Side-chain changes in an antibody Fv modelled against a winged helix regulator

The target is a winged helix family transcriptional regulator from Burkholderiales, with the sequence: MTDGALKVDFENQRVTVDGRPVDLTPLEWRVVERLAHESGRAVARSEIAQLIGGDAGAASDNAVAVHLYNLRRKLGRHAIETIRGRGFRIRL

The starting antibody Fv is: VH: EVQLVQSGAEVKKPGESLKISCKGSGYSFSKYYIGWVRQMPGKGLEWMGIINPSDSDTRYSPSFQGQVTISADKSITTAYLQWSSLKASDTAMYYCARINFTDFSMLYELWGQGTLVTVSS VL: DIVMTQTPLSSPVTLGQPASISCRSSQSLLEEDNIYSLSWLQQRPGQPPRLLIYEASNRFSGVPDRFSGSGAGTDFTLKISRVEAEDVGVYYCMQSYDFPITFGGGTKVEIK

Predicted starting complex, target first:
Amino acid sequence: MTDGALKVDFENQRVTVDGRPVDLTPLEWRVVERLAHESGRAVARSEIAQLIGGDAGAASDNAVAVHLYNLRRKLGRHAIETIRGRGFRIRL
Amino acid sequence: EVQLVQSGAEVKKPGESLKISCKGSGYSFSKYYIGWVRQMPGKGLEWMGIINPSDSDTRYSPSFQGQVTISADKSITTAYLQWSSLKASDTAMYYCARINFTDFSMLYELWGQGTLVTVSS
Amino acid sequence: DIVMTQTPLSSPVTLGQPASISCRSSQSLLEEDNIYSLSWLQQRPGQPPRLLIYEASNRFSGVPDRFSGSGAGTDFTLKISRVEAEDVGVYYCMQSYDFPITFGGGTKVEIK
């Protein structure tokens, strides 16, 4: 099964896959928003860690991996690419 | 020392409730998922489910959904597996494991010693 | 659910000789280029499982180099280059590609 069409609506803070809304946690939305804003460029792991950690400081590598694992299950397995040595990129 | 220590063996009767524990020590408990695995006598391994102790996000195998409850209390660094009404077919060894997520996979890298549960009339 | 099939069920081996264990998944376990979410566990008699190999070919910390993993797609192999007495036990492959997490049926390695 191929990944469905992933669309990000910044104005309405909404994500759809094949036209169906996807329920994201607030942190998941922040991660998706940042990835989508970079328009196909890789976002550094350290930046994702900082987003997840917020005021508490950078999140652990395990916390970053968990968020990406969950997002891939919600958005499609190939929706978020790992670019070794650079970070992560969303496929729109 | 980094370890998972499980509660002791249990001998129960059908219909009784049970809650077994898995205490993590020597590491930051809430940073890792805990998984539960069943091994029936003389059989292979069966995945029961996982929990994130930081927020109690829980995922069950379809075979165990509604049959058991997985929970955690991060304030005492302990995960739990519980039954509201045991059956003889619940007789098995139960393992907990600490899971380290990589970008690509789950590493079941640290295992408890197991808790033998025997359910008989 | 992803079905994991192991062969052989039992592998009696002479000390110092190689052993080879096969695991086949019902679908590809490919996450990224050459990264597969496939692990190998060892369970010695009377002991809990122990992680040996992750991502199909990476040895976990403290695992002797006589253990190696290989494979791609749906076909994976665990090899023990020279079987030692402490290698007796049951070996399981495990996929973490998708929920529910599933195991192979196990392969018993024993000394003949």

All structures and effects on binding described here are computed predictions rather than measurements.

The first step is H:D103->N + L:Y97->M (H: and L: mark the binder's heavy and light chains, target residues have no prefix, and each chain is numbered sequentially). H:D103 forms a salt bridge with R45 and a backbone hydrogen bond with R72, and rests against F88. L:Y97 lies against R77 and hydrogen-bonds to it and R73. Predicted binding is far weaker, and the Fv cannot be placed reliably. Losing either the acid or the tyrosine could be responsible.

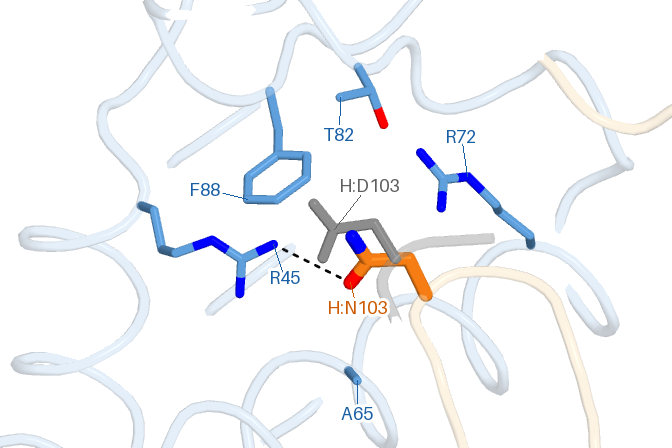
H:D103->N near R45, R72 and F88, with the old side chain gray, the new one orange and target residues blue. Dashes in these pictures mark polar contacts in a single prediction; the text follows the consensus of the predictions, so the two can differ.

The starting design, still the current lead, next receives H:K31->Y + L:D98->W. H:K31 makes a backbone hydrogen bond to N62, and L:D98 pairs with R77. The modelled interface deteriorates sharply, leaving no dependable pose. Trading a salt bridge for a bulky ring is one plausible cause.

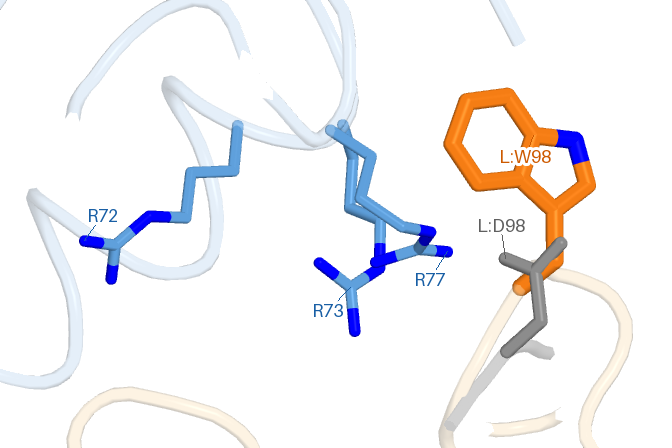
L:D98->W beside R72, R73 and R77.

H:D103->E + L:S96->D lengthens the acid that pairs with R45 and replaces a serine that has a backbone hydrogen bond to Y69. The pair is predicted to be harmless but brings no gain, and is not kept. H:E103 pairs with R72 instead, touches L68 and hydrogen-bonds to T82. L:D96 adds a backbone bond to R73, while L:E32 loses its bond to T82. Gains and losses apparently cancel.

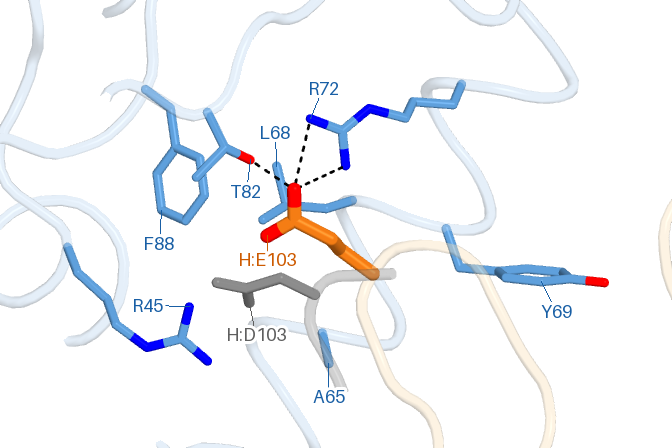
H:D103->E among R45, L68, R72 and T82.

In H:Y32->T + L:F99->W, the outgoing rings touch N62 and Y69, respectively. Predicted binding is about the same, so the current lead stands. H:T32 only grazes N62, while L:W99 keeps the Y69 contact and hydrogen-bonds to N70. Elsewhere, new contacts with S60 and N62 may offset those lost between H:F101 and Y69 and between L:E32 and T82.

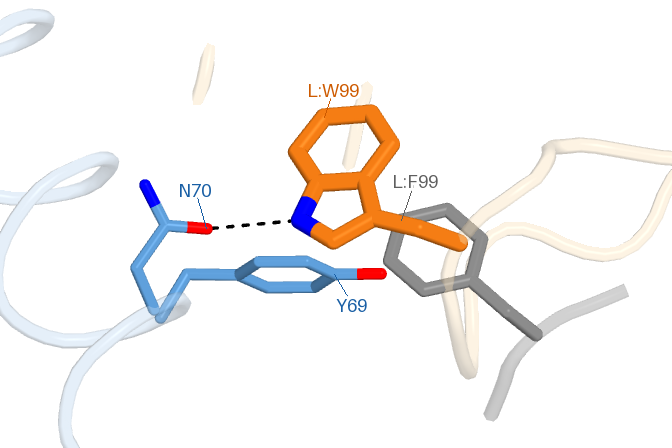
L:F99->W next to Y69 and N70.

The next step is H:F101->T + L:E32->N. H:F101 sits against A65, V66 and Y69 with a backbone hydrogen bond to N62, and L:E32 bonds to the T82 backbone. The combination is predicted to be very harmful. No reliable pose emerges, perhaps because threonine is too small to cover the helix face as the ring does.

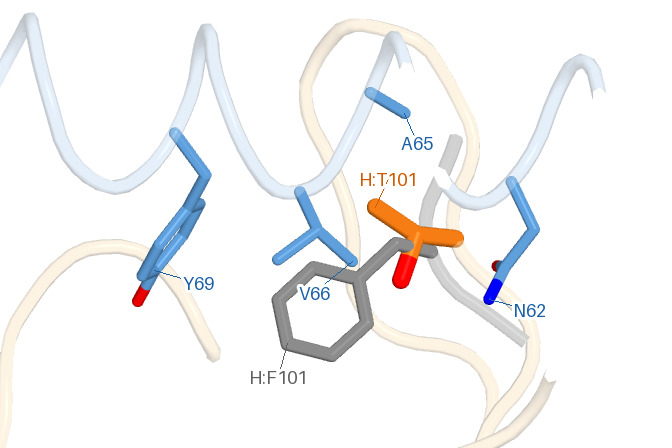
H:F101->T, laid onto the earlier design's pose, with N62, A65, V66 and Y69.

H:F104->I, made alone, replaces a ring that rests on T82. The modelled interface deteriorates. Isoleucine hardly reaches T82, and L:E32 now lies near the similarly charged E81. The shorter, branched side chain probably fills this space less well.

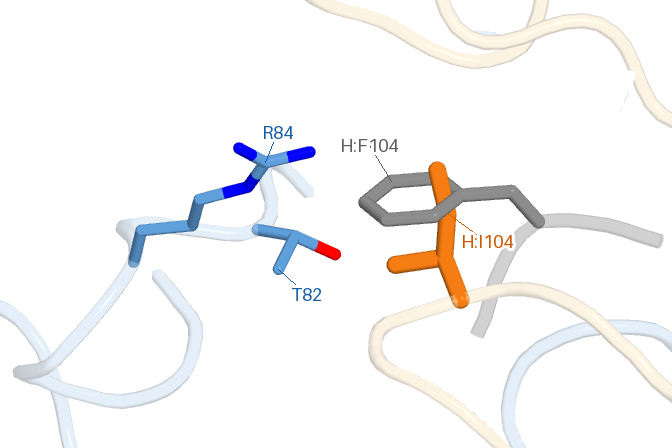
H:F104->I beside T82 and R84.

H:F101->Y + L:E31->T adds a hydroxyl to the ring covering A65, V66 and Y69 and removes an acid paired with R77. Predicted binding is much weaker, with no trustworthy pose to inspect. A hydroxyl in a snug, largely nonpolar site could be costly, as could the missing salt bridge.

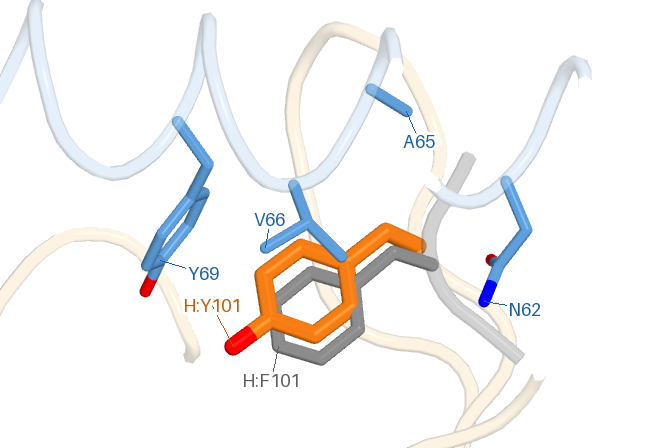
H:F101->Y with N62, A65, V66 and Y69.

With H:K31->E + L:F99->L, the residue making a backbone bond to N62 reverses its charge, and a ring touching Y69 becomes a smaller aliphatic group. The modelled interface improves, and this variant becomes the current lead. H:E31 keeps the backbone bond, but L:L99 scarcely meets Y69, the light chain loses backbone bonds to Y69 and R73, and H:R59 approaches the like-charged R73. These contacts do not explain the gain, although a more negative binder may suit this arginine-rich site.

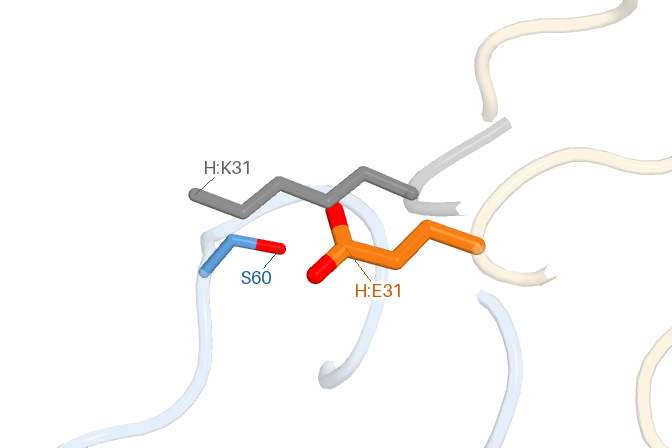
H:K31->E near S60.

On that background, L:I35->Q + L:D98->F alters a residue that just brushes R84 and an acid paired with R77. The step is predicted to be harmful. L:Q35 remains marginal, L:F98 lies against R77, and L:E32 gains contact with E81. Packing seems a poor substitute for the salt bridge.

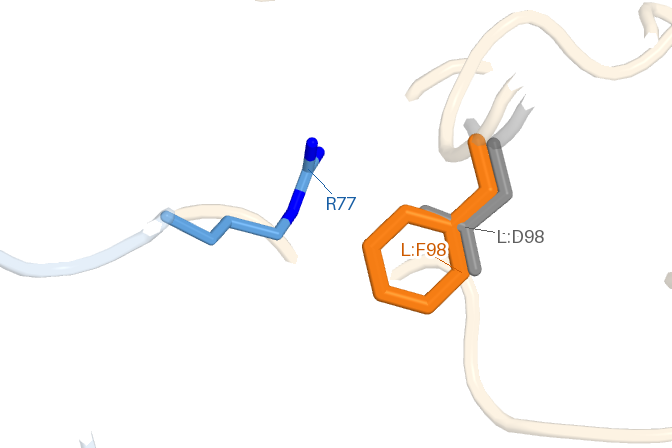
L:D98->F beside R77.

L:E32->N now appears alone, replacing the glutamate bonded to the T82 backbone. Predicted binding is essentially unchanged, and the change is not retained. Asparagine makes the same bond, so the charge looks dispensable. This also points to H:F101->T as the likelier source of harm in their earlier pairing.

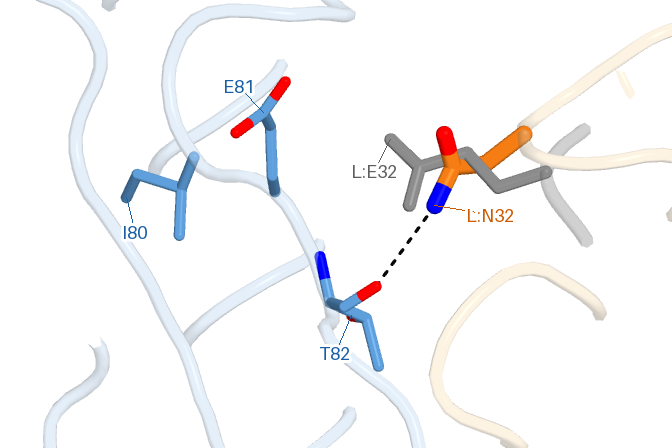
L:E32->N with I80, E81 and T82.

H:T102->Y + H:D103->G replaces a threonine in glancing contact with A65 and the aspartate that engages R45, R72 and F88. Predicted binding is weaker. Neither new residue holds a persistent contact, though H:F104 now reaches R72. Loss of the aspartate's interactions is the simplest explanation, and glycine may also loosen the loop.

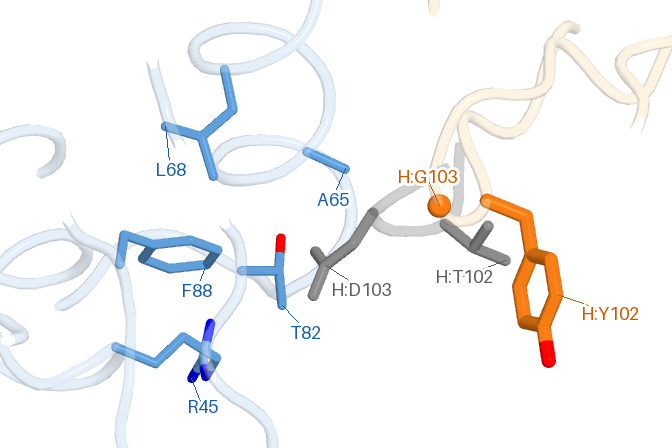
H:T102->Y + H:D103->G near R45, A65 and F88.

In H:D55->N + H:N100->L, the aspartate has no lasting contact with the target and the asparagine only skims N62. The pair is predicted to be helpful, and both changes enter the current lead. H:N55 still has no partner, whereas H:L100 settles against N62. That closer fit is the likely benefit, although neither change is tested alone.

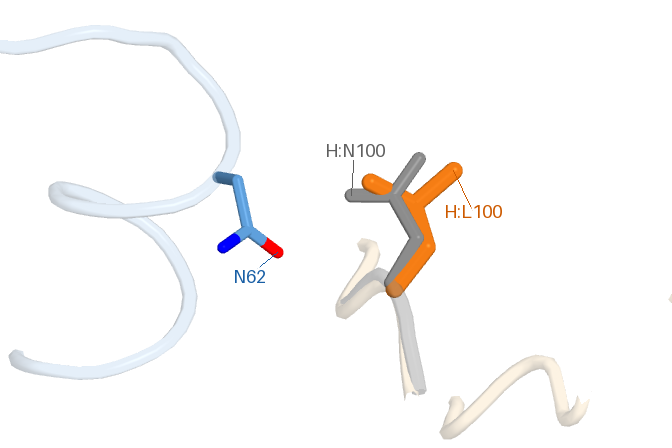
H:N100->L beside N62.

L:E32->Q returns to the glutamate that hydrogen-bonds to the T82 backbone. Predicted binding is stronger, and the change is carried forward. Glutamine preserves the bond and removes a negative charge near E81. Since asparagine is also neutral yet brings no gain, the advantage may lie in combining neutrality with glutamate's reach.

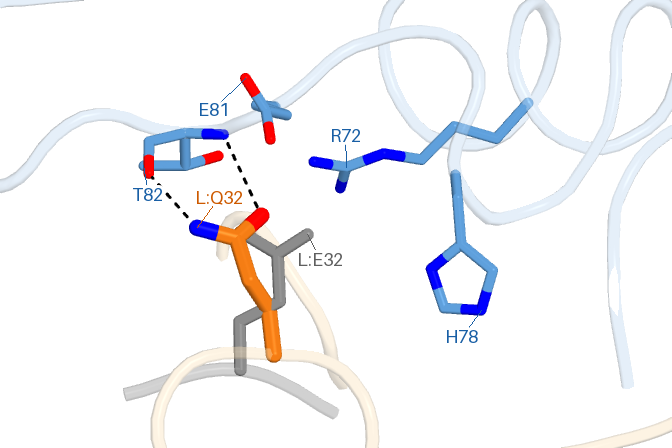
L:E32->Q among R72, H78, E81 and T82.

H:E31->N + L:D98->Y replaces two acids, the first making a backbone bond to N62 and the second a salt bridge with R77. The modelled interface deteriorates greatly. H:N31 retains its bond, L:Y98 merely leans on R77, and H:D103 loses a contact it has acquired with T82. The lost salt bridge fits the other aromatic changes at L:D98, but neutralizing H:E31 may contribute.

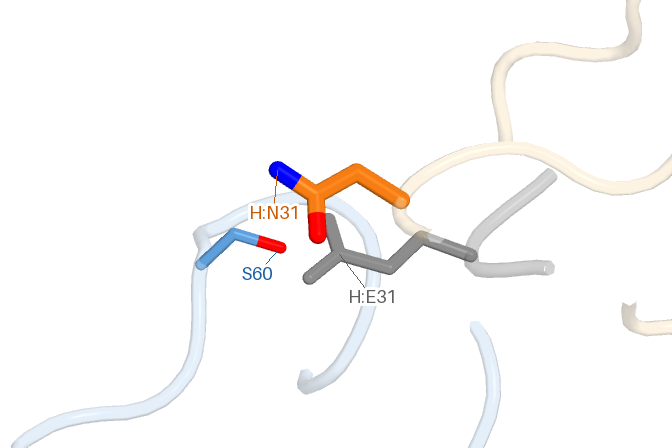
H:E31->N near S60.

H:D103->K reverses the charge of a residue that, in the current lead, pairs with R45, makes a backbone bond to R72 and nestles against L68, T82 and F88. This single change is predicted to be severely harmful. Those contacts disappear and the lysine sits close to R45, suggesting that repulsion compounds the loss.

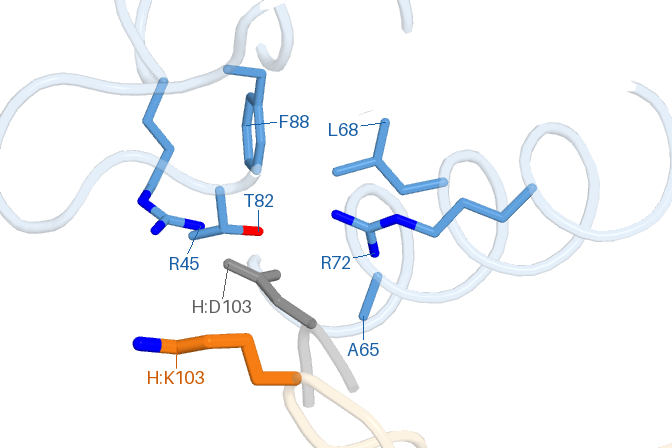
H:D103->K with R45, L68, R72, T82 and F88.

H:E31->S + L:Y97->V changes the acid with the backbone bond to N62 and a tyrosine that touches M1 and both packs against and hydrogen-bonds to R77. Predicted binding is far weaker. H:S31 keeps its bond, while L:V97 still touches R77 and gains a backbone bond to R73, but loses M1 and the hydrogen bonds to R77. The salt bridge from L:E31 also goes, as does packing by H:Y32 on N62 and H:D103 on T82. New light-chain backbone bonds to R77 and H78 apparently cannot compensate.

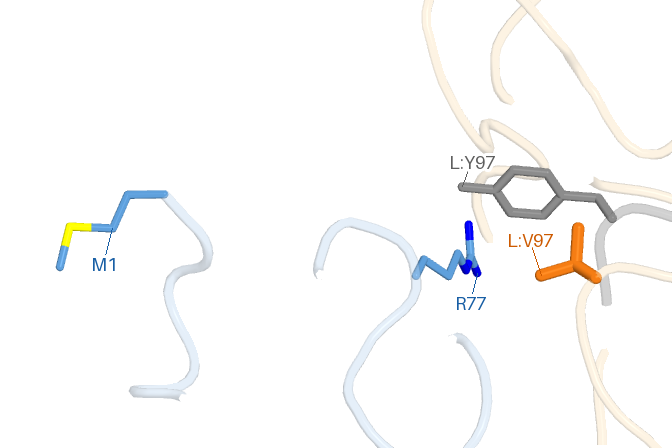
L:Y97->V beside M1 and R77.

H:F101->R + L:Y97->F replaces the ring over A65, V66 and Y69 and removes the hydroxyl from the tyrosine bonded to R77. The modelled interface deteriorates drastically, and no credible pose remains. Arginine probably suits the nonpolar patch poorly, though the missing hydroxyl may matter too.

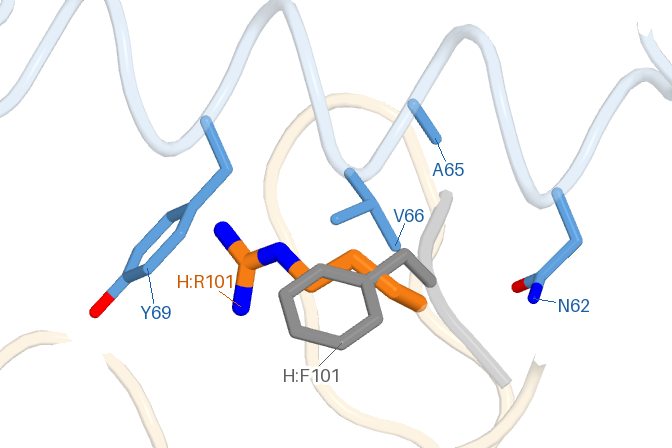
H:F101->R with N62, A65, V66 and Y69.

The best design overall carries H:K31->E + H:D55->N + H:N100->L + L:E32->Q + L:F99->L. Its interface is modelled with confidence, and its predicted binding is far stronger than that of the starting design.

Its sequence is: VH: EVQLVQSGAEVKKPGESLKISCKGSGYSFSEYYIGWVRQMPGKGLEWMGIINPSNSDTRYSPSFQGQVTISADKSITTAYLQWSSLKASDTAMYYCARILFTDFSMLYELWGQGTLVTVSS VL: DIVMTQTPLSSPVTLGQPASISCRSSQSLLEQDNIYSLSWLQQRPGQPPRLLIYEASNRFSGVPDRFSGSGAGTDFTLKISRVEAEDVGVYYCMQSYDLPITFGGGTKVEIK

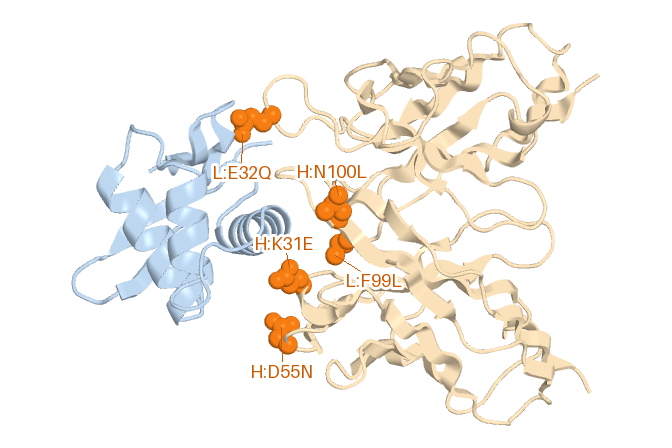
The final complex, with the target pale blue, the binder pale orange and side chains that differ from the start as orange spheres.

Against this target, the predictions favor acids facing the arginines and close packing along the helix from N62 to Y69. H:103 is best kept acidic: aspartate pairs with R45, glutamate appears tolerated by turning to R72, and lysine is strongly disfavored. Around R77, the preferred arrangement is L:E31 and L:D98 for salt bridges and L:Y97 for packing and hydrogen bonds. Phenylalanine is favored at H:101, over A65, V66 and Y69, although the evidence for these four positions comes only from paired changes.

Near T82, single changes favor phenylalanine over isoleucine at H:104 and a long, neutral glutamine at L:32. Near N62, glutamate at H:31 and leucine at H:100 each belong to a pair predicted to be helpful, while L:99 appears to accept hydrophobic side chains of different sizes. The predictions argue against exchanging the R77 salt bridges for aromatic packing, replacing the rings of H:F101 or L:Y97, and placing a positive charge beside R45.